# Side-chain replacements in a minibinder against the tail terminator

An arginine on a strand of the target, the tail terminator, lies within reach of acidic side chains from separate helices of a 94-residue minibinder. Other arginines and small hydrophobic patches surround it. All structures and binding effects described here are computed predictions, not experimental findings.

Target sequence: MRLDDPQATTALRQLLLKLVEGIPISTQLPREVTVPRIRIERVGGKDENRVTASPRFAIQIYAADGPAAERITGQLALALLEGEWPGTRTAAGHRLRGWEEESVMSFPDPDRTDLARWQILGRLRISKLRPA

Starting binder: SSEEERRAERVLRDMLGVLGFMKGVIKDIKDYDPSVAREKKVEYEKFKSKYERLKSDGRRDLEEYRRVLREMRETLERMEEALERLSEEAARRR

In silico complex, binder last:
């Protein structure tokens, strides 16, 4: 697999939809943000080796207040690490390897000061191998 | 201290991540050579058991946690190297 932002971003969105219920997940924010809401953004990535790609993402959790944002973020961060999803395949057939967490922190949005925001930064490791 | 406790929790979270990576790589290896996958799964189970013991015993020995994490990462690298060789061998046969 090439490090193709649309496929990797779609894979992460689909994974997150399975890990959280009832929270909208998108790559762009609407002008009027209803909460809770999750935004994902590809922010880099690399090949780890000949069989593993490691696209990097910011996952941003918006909520009405700090405790709500922190709670949702903590639950999601743990689900990314403890879930049974490592080893499953994307719609395109590439195997998901797991999540490499880089940081989890409060990350206020200067353009939306009435909302709380937390961020999970990390890498989604994906097999570069083609489906058999 | 609270900083040392956060560092120890960070290492435990990193161990969890590496266990996931091992499971994923082993499933890829299984597509090529199930006997190699079984060997790697034995290594995975050893580390999973060690992780569970470290998590439950409450000692928070940061140096031990870091050493185990390093061993896990080295093992993951060897698993990925094995997968690289298997995939290259299969490609040459086509």
């Amino acid at each position: 697999m090439r490090l193709d932002d649309p496929q990797a971003t779609t894979a992460l969105r689909q994974l997150l939809l399975k890990l959280v219920e009832g929270i909208p997940i998108s790559t762009q924010l609407p002008r009027e943000v209803t909460v809770p809401r999750i935004r994902i953004e590809r922010v880099g990535g690399k090949d780890e080796n000949r069989v593993t790609a490691s696209p990097r993402f910011a996952i941003q959790i918006y909520a009405a207040d700090g405790p709500a944002a922190e709670r949702i973020t903590g639950q999601l961060a743990l689900a990314l690490l403890e879930g049974e999803w490592p080893g499953t395949r994307t719609a395109a057939g590439h195997r998901l390897r797991g999540w490499e967490e880089e940081s989890v922190m409060s990350f206020p949005d200067p353009d939306r000061t009435d909302l709380a925001r937390w961020q999970i930064l990390g890498r989604l490791r994906i097999s570069k191998l083609r489906p058999a | 201290s609270s900083e040392e406790e956060r560092r120890a929790e960070r290492v435990l979270r990193d161990m969890l991540g590496v266990l996931g990576f091992m499971k994923g790589v082993i499933k890829d290896i299984k597509d090529y050579d199930p006997s190699v996958a079984r060997e790697k799964k034995v290594e995975y189970e050893k580390f999973k058991s060690k992780y569970e013991r470290l998590k439950s015993d409450g000692r928070r020995d940061l140096e031990e946690y870091r050493r185990v994490l390093r061993e896990m990462r080295e093992t993951l690298e060897r698993m990925e190297e094995a997968l690289e060789r298997l995939s290259e061998e299969a490609a040459r046969r086509r």

This arginine, target Arg97, forms salt bridges with binder Asp28 in helix 1 and Glu80 in helix 3. Each variant is built on and compared with the template, the best design up to that point.

## 1. Asp28Ala

After Asp28Ala, the predicted affinity for the target is lower. Binder Asp28 forms salt bridges with target Arg95 and Arg97, hydrogen-bonds to Ser127 and rests against Leu129. Alanine only grazes the arginines. New hydrogen bonds from binder Lys23 and Lys27 to the target backbone apparently cannot make up for the missing carboxylate.

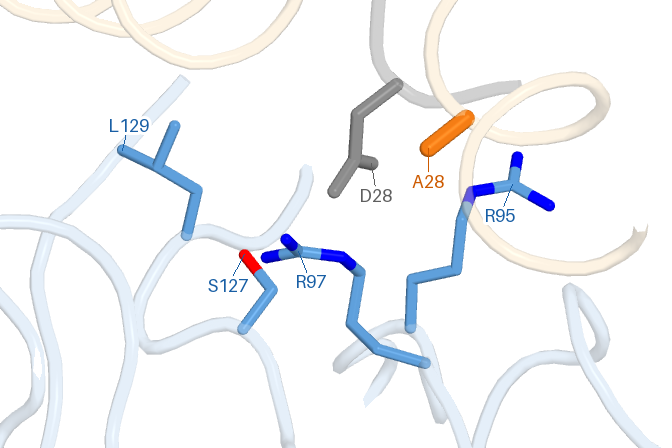
Asp28Ala near target Arg95, Arg97, Ser127 and Leu129, with the old side chain gray, the new one orange and target residues blue. Each close-up shows one of several predicted models, with close polar atoms joined by dashes; the description keeps to bonds found in a majority of the models.

## 2. Glu80Trp

The Glu80Trp variant's modelled binding falls far short of the template's. Binder Glu80 hydrogen-bonds to target Asn49 and Thr52 while pairing with Arg97. Tryptophan loses these interactions and makes only glancing contact, suggesting that a bulky, uncharged ring suits this polar site poorly.

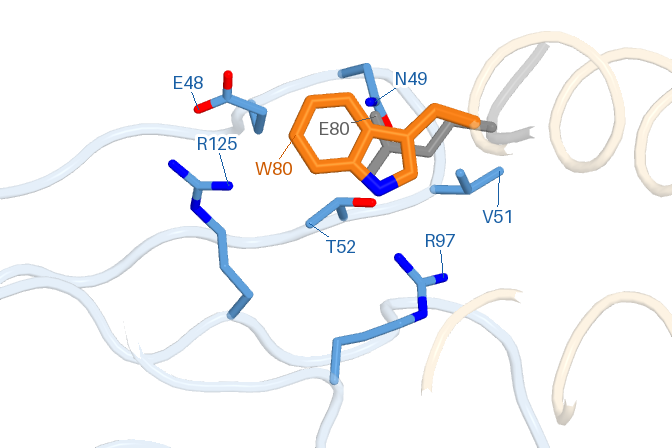
Glu80Trp near target Asn49, Thr52, Arg97 and Arg125.

## 3. Phe21Glu + Tyr32Met

With Phe21Glu + Tyr32Met, interaction with the target is predicted to be disfavoured. Binder Phe21 covers target Gly98, Trp99, Glu100 and Arg125. Glutamate retains only Arg125, though it adds a salt bridge there. Binder residue 32 trades target Leu129 for Met1. Either loss of packing could be responsible.

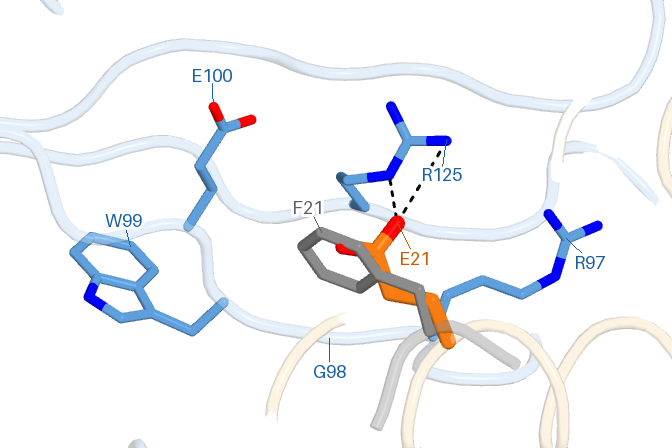
Phe21Glu near target Gly98, Trp99, Glu100 and Arg125.

## 4. Phe21His

Phe21His has essentially no effect on predicted binding, and the template stays. Histidine lies against the same target strand residues as phenylalanine and adds a hydrogen bond to the Trp99 backbone. A smaller, more polar ring seems to serve about equally well.

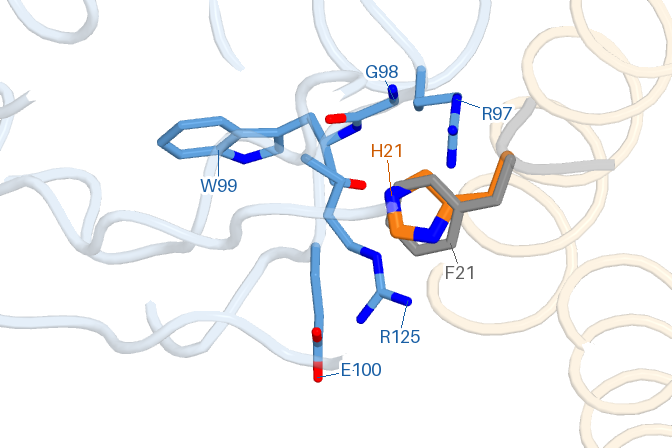
Phe21His near target Gly98, Trp99, Glu100 and Arg125.

## 5. Leu83Lys

Once Leu83Lys is in the sequence, affinity is expected to be much lower. Binder Leu83 nestles against target Val51 and Leu129, whereas the variant cannot be placed reliably on the target. Lysine would bring a positive charge into a hydrophobic patch near Arg97, a plausible cause.

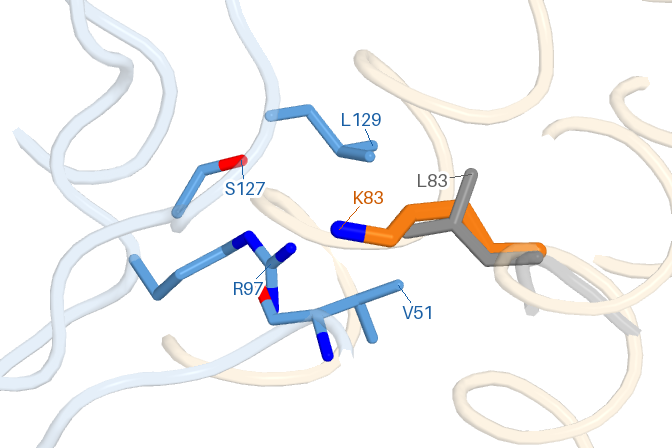
Leu83Lys laid onto the earlier design's pose, near target Val51, Arg97 and Leu129.

## 6. Glu84Trp

Against the template, Glu84Trp loses on predicted affinity. Binder Glu84 lies along target Arg50 and Val51 and hydrogen-bonds to the Arg50 backbone. Tryptophan keeps the packing and reaches target Leu3, but the hydrogen bond disappears, as does the salt bridge from binder Glu88 to Arg50. The added surface probably does not repay these losses.

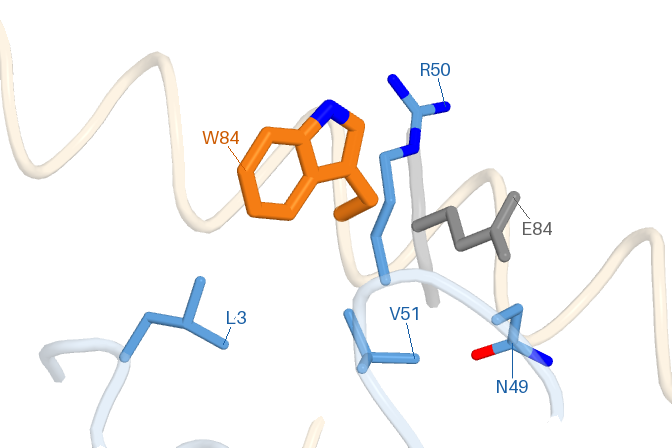
Glu84Trp near target Leu3, Asn49, Arg50 and Val51.

## 7. Glu80Gln

After Glu80Gln, the computed affinity is lower. Glutamine keeps the hydrogen bond to target Asn49 but loses the one to Thr52 and the salt bridge to Arg97. Because the side chains are so alike in shape, the result points to the charge itself as important.

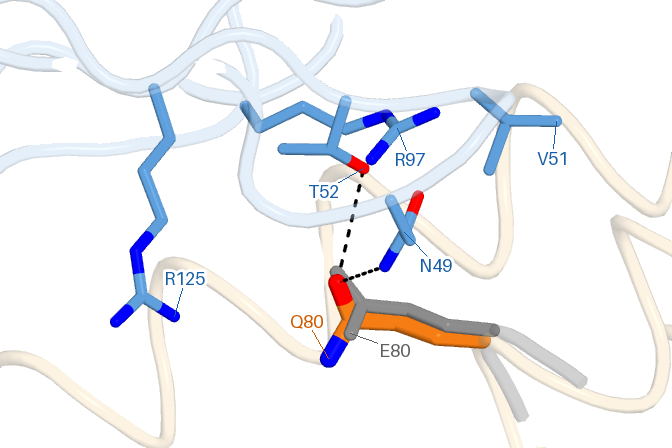
Glu80Gln near target Asn49, Thr52 and Arg97.

## 8. Gly17Val

The Gly17Val variant outperforms the template in predicted binding and becomes the new template. Binder Gly17 only skims target Leu81 and Trp99. Valine adds a light touch on Glu100, while binder Phe21 loses its packing against Trp99. These contacts do not explain the gain, although replacing a flexible glycine may steady helix 1.

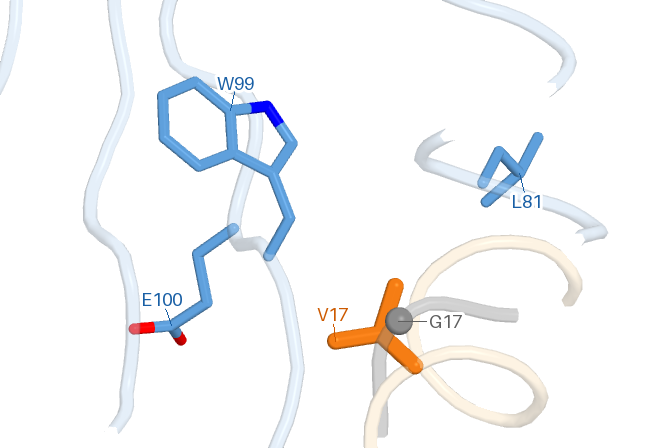
Gly17Val near target Leu81, Trp99 and Glu100.

## 9. Tyr32Phe

Under Tyr32Phe, interaction with the target is predicted to be about the same, so the replacement is not kept. Phenylalanine preserves the binder's contact with target Leu129 and also meets Met1. The tyrosine hydroxyl appears dispensable beside these nonpolar side chains.

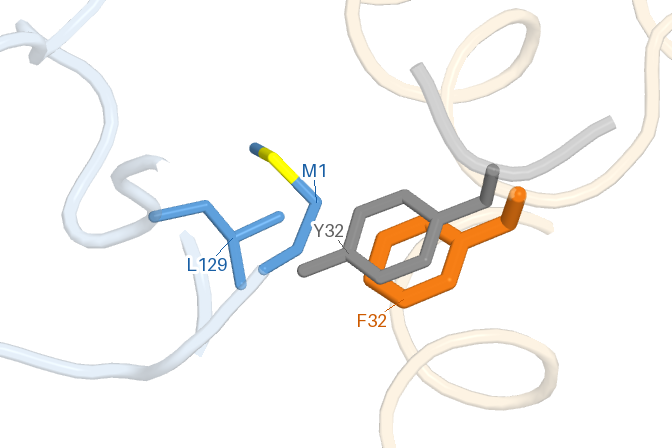
Tyr32Phe near target Met1 and Leu129.

## 10. Val25Ser + Leu83Phe

Val25Ser + Leu83Phe is strongly unfavourable for predicted binding. In the template, binder Val25 leans on target Arg97, and Leu83 on Val51 and Leu129. The variant has no dependable bound arrangement. Serine offers less nonpolar surface and phenylalanine may crowd its site, but their effects cannot be separated.

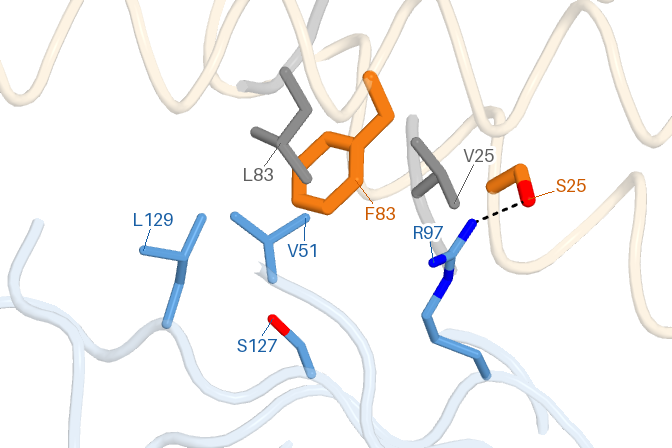
Val25Ser + Leu83Phe near target Val51, Arg97, Ser127 and Leu129.

## 11. Asp31Tyr + Ser87Asp

With Asp31Tyr + Ser87Asp in the sequence, expected affinity is much lower. Binder Asp31 pairs with target Arg89 and Arg95, and binder Ser87 sits against target Leu129. The variant's position on the target is uncertain. Removing an acid from the arginines and putting one beside a leucine could each be costly.

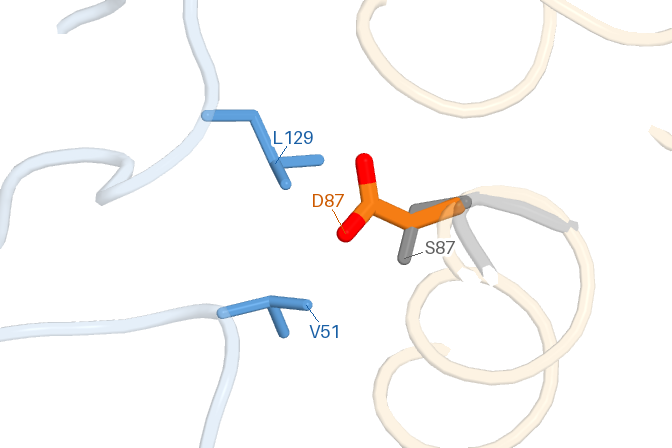
Ser87Asp laid onto the earlier design's pose, near target Val51 and Leu129.

## 12. Phe21Tyr + Leu83Phe

Phe21Tyr + Leu83Phe loses heavily to the template on modelled affinity. Binder Phe21 lies over target Arg97, Gly98, Glu100 and Arg125, and Leu83 meets Val51 and Leu129, but the variant yields no trustworthy complex. Leu83Phe is shared with variant 10, which makes it a suspect, although it is not tested alone.

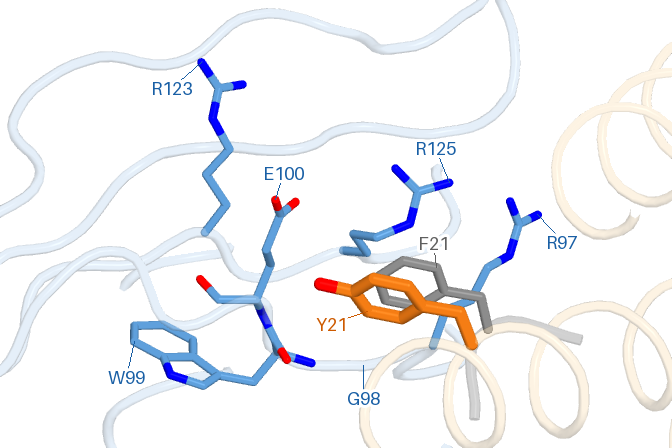
Phe21Tyr near target Arg97, Gly98, Glu100 and Arg125.

## 13. Asp14Lys + Gly20His

After Asp14Lys + Gly20His, predicted affinity is higher, and both replacements join Gly17Val in the template. Binder residue 14 has no lasting target contact as either amino acid. Gly20 only brushes target Pro86 and Arg97, whereas histidine settles against Pro86, and binder Val17 now presses on target Glu100. Ring packing against proline is a plausible benefit, but an indirect contribution from Lys14 cannot be excluded.

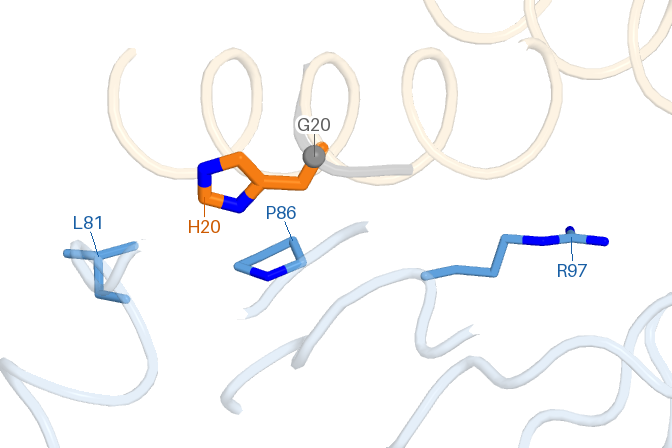
Gly20His near target Leu81, Pro86 and Arg97.

## 14. Asp28Glu

The Asp28Glu variant's computed binding underperforms the template's by a wide margin. Glutamate keeps the salt bridge to target Arg97 and the hydrogen bond to Ser127 but loses the salt bridge to Arg95. Binder Glu84 also exchanges its hydrogen bond to the target Arg50 backbone for a salt bridge. The extra methylene probably misplaces the carboxylate, so charge alone seems insufficient here.

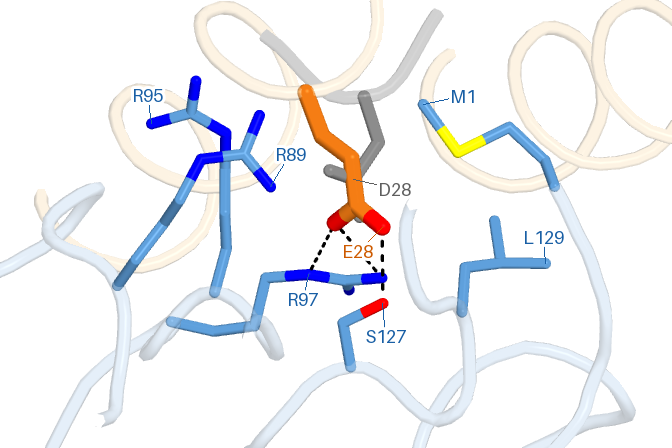
Asp28Glu near target Arg95, Arg97 and Ser127.

## 15. Phe21Asn + Gly24Ala

Under Phe21Asn + Gly24Ala, modelled interaction with the target is largely unaffected, and neither replacement is kept. Asparagine retains contact with target Arg97, gives up Gly98 and hydrogen-bonds to Arg125 where phenylalanine packed against it. Alanine turns the faint contact of binder Gly24 with Arg97 into packing. In this combination, position 21 manages without a ring.

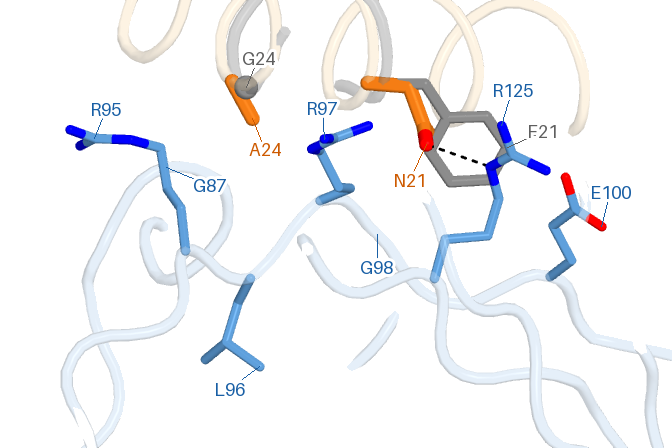
Phe21Asn + Gly24Ala near target Arg95, Arg97, Gly98 and Arg125.

## 16. Glu84Asp

Glu84Asp is highly unfavourable for predicted binding. The shorter acid gains a salt bridge with target Arg50 but loses the hydrogen bond to its backbone and the packing against Asn49. Binder Asp31 and Tyr32 also part from target Met1. Tryptophan loses the same hydrogen bond, suggesting that it matters more than an additional charge pair.

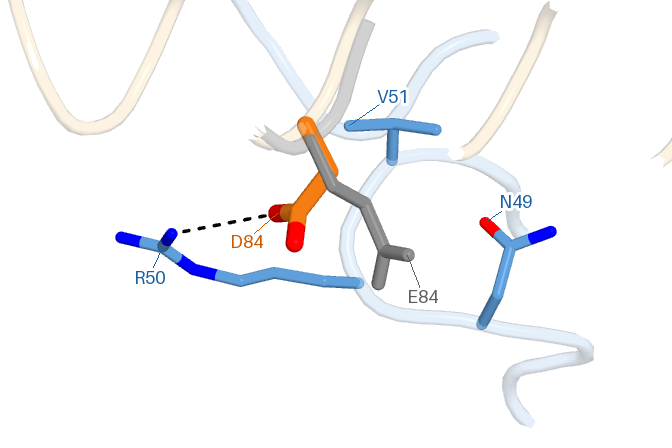
Glu84Asp near target Asn49, Arg50 and Val51.

## 17. Gly24Ala

With Gly24Ala alone, expected affinity is practically unchanged, and glycine stays. The new methyl group rests on target Arg97, while binder Val17 loses packing with target Glu100, and binder Glu84 with target Asn49. These changes may offset one another. The result also suggests that Phe21Asn is roughly neutral in variant 15.

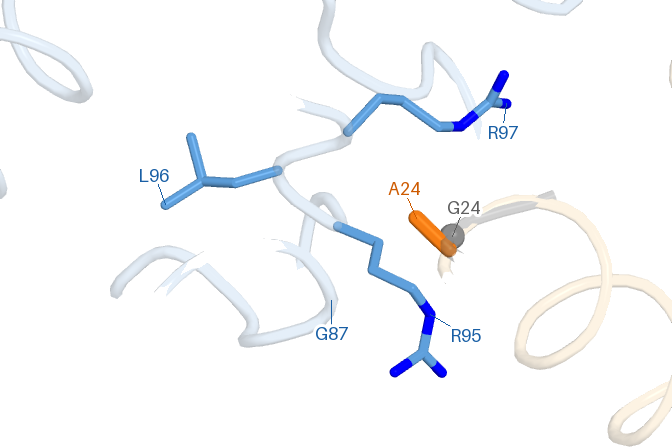
Gly24Ala near target Gly87, Arg95 and Arg97.

## 18. Ser87Val

Against the template, Ser87Val loses on computed affinity. Binder Ser87 has only marginal contact with target Val51 and Leu129. Valine packs against Leu129, but binder Tyr32 loses its own contact there. The branched side chain may displace a useful neighbour, and valine also favours helices only weakly.

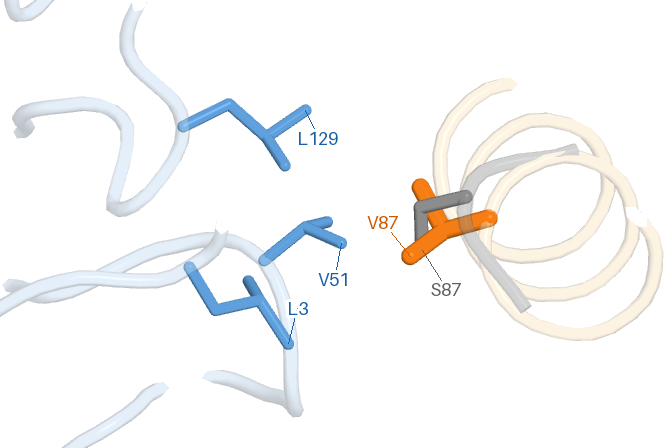
Ser87Val near target Leu3, Val51 and Leu129.

## Final design and preferences of the site

The best design overall is variant 13, carrying Asp14Lys + Gly17Val + Gly20His. Its predicted binding exceeds that of the starting binder, and its interface is modelled with confidence.

Final binder: SSEEERRAERVLRKMLVVLHFMKGVIKDIKDYDPSVAREKKVEYEKFKSKYERLKSDGRRDLEEYRRVLREMRETLERMEEALERLSEEAARRR

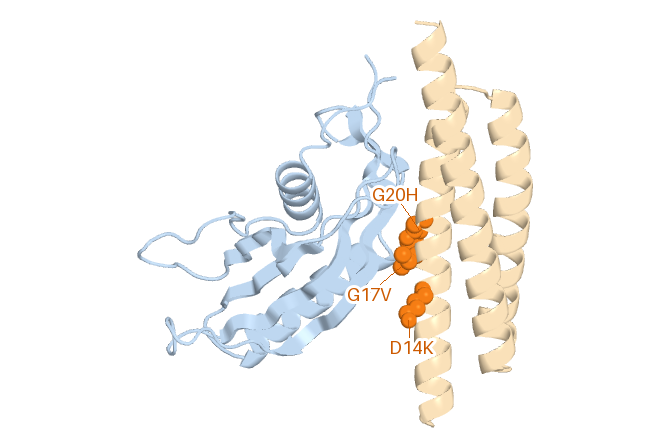
The final complex, with the target pale blue, the binder pale orange and side chains that differ from the start as orange spheres.

The predictions favour acids of the right length on the binder: Asp28 for target Arg95, Arg97 and Ser127; Glu80 for Asn49, Thr52, Arg97 and Arg125; and Glu84 for the Arg50 backbone. Binder Asp31 and Glu88 add salt bridges, though neither is tested alone. Against target Val51 and Leu129, the favoured arrangement is leucine at binder position 83, tyrosine or phenylalanine at 32, and a small serine at 87.

Along binder helix 1, the predictions prefer valine to glycine at 17, and histidine at 20 together with Lys14. Position 21 accepts phenylalanine, histidine or, alongside Ala24, asparagine, and position 24 accepts glycine or alanine. They argue against neutralising the acids at 28, 80 and 84, lengthening Asp28, shortening Glu84, branching at 87, and placing lysine, or possibly a bulky ring, at 83.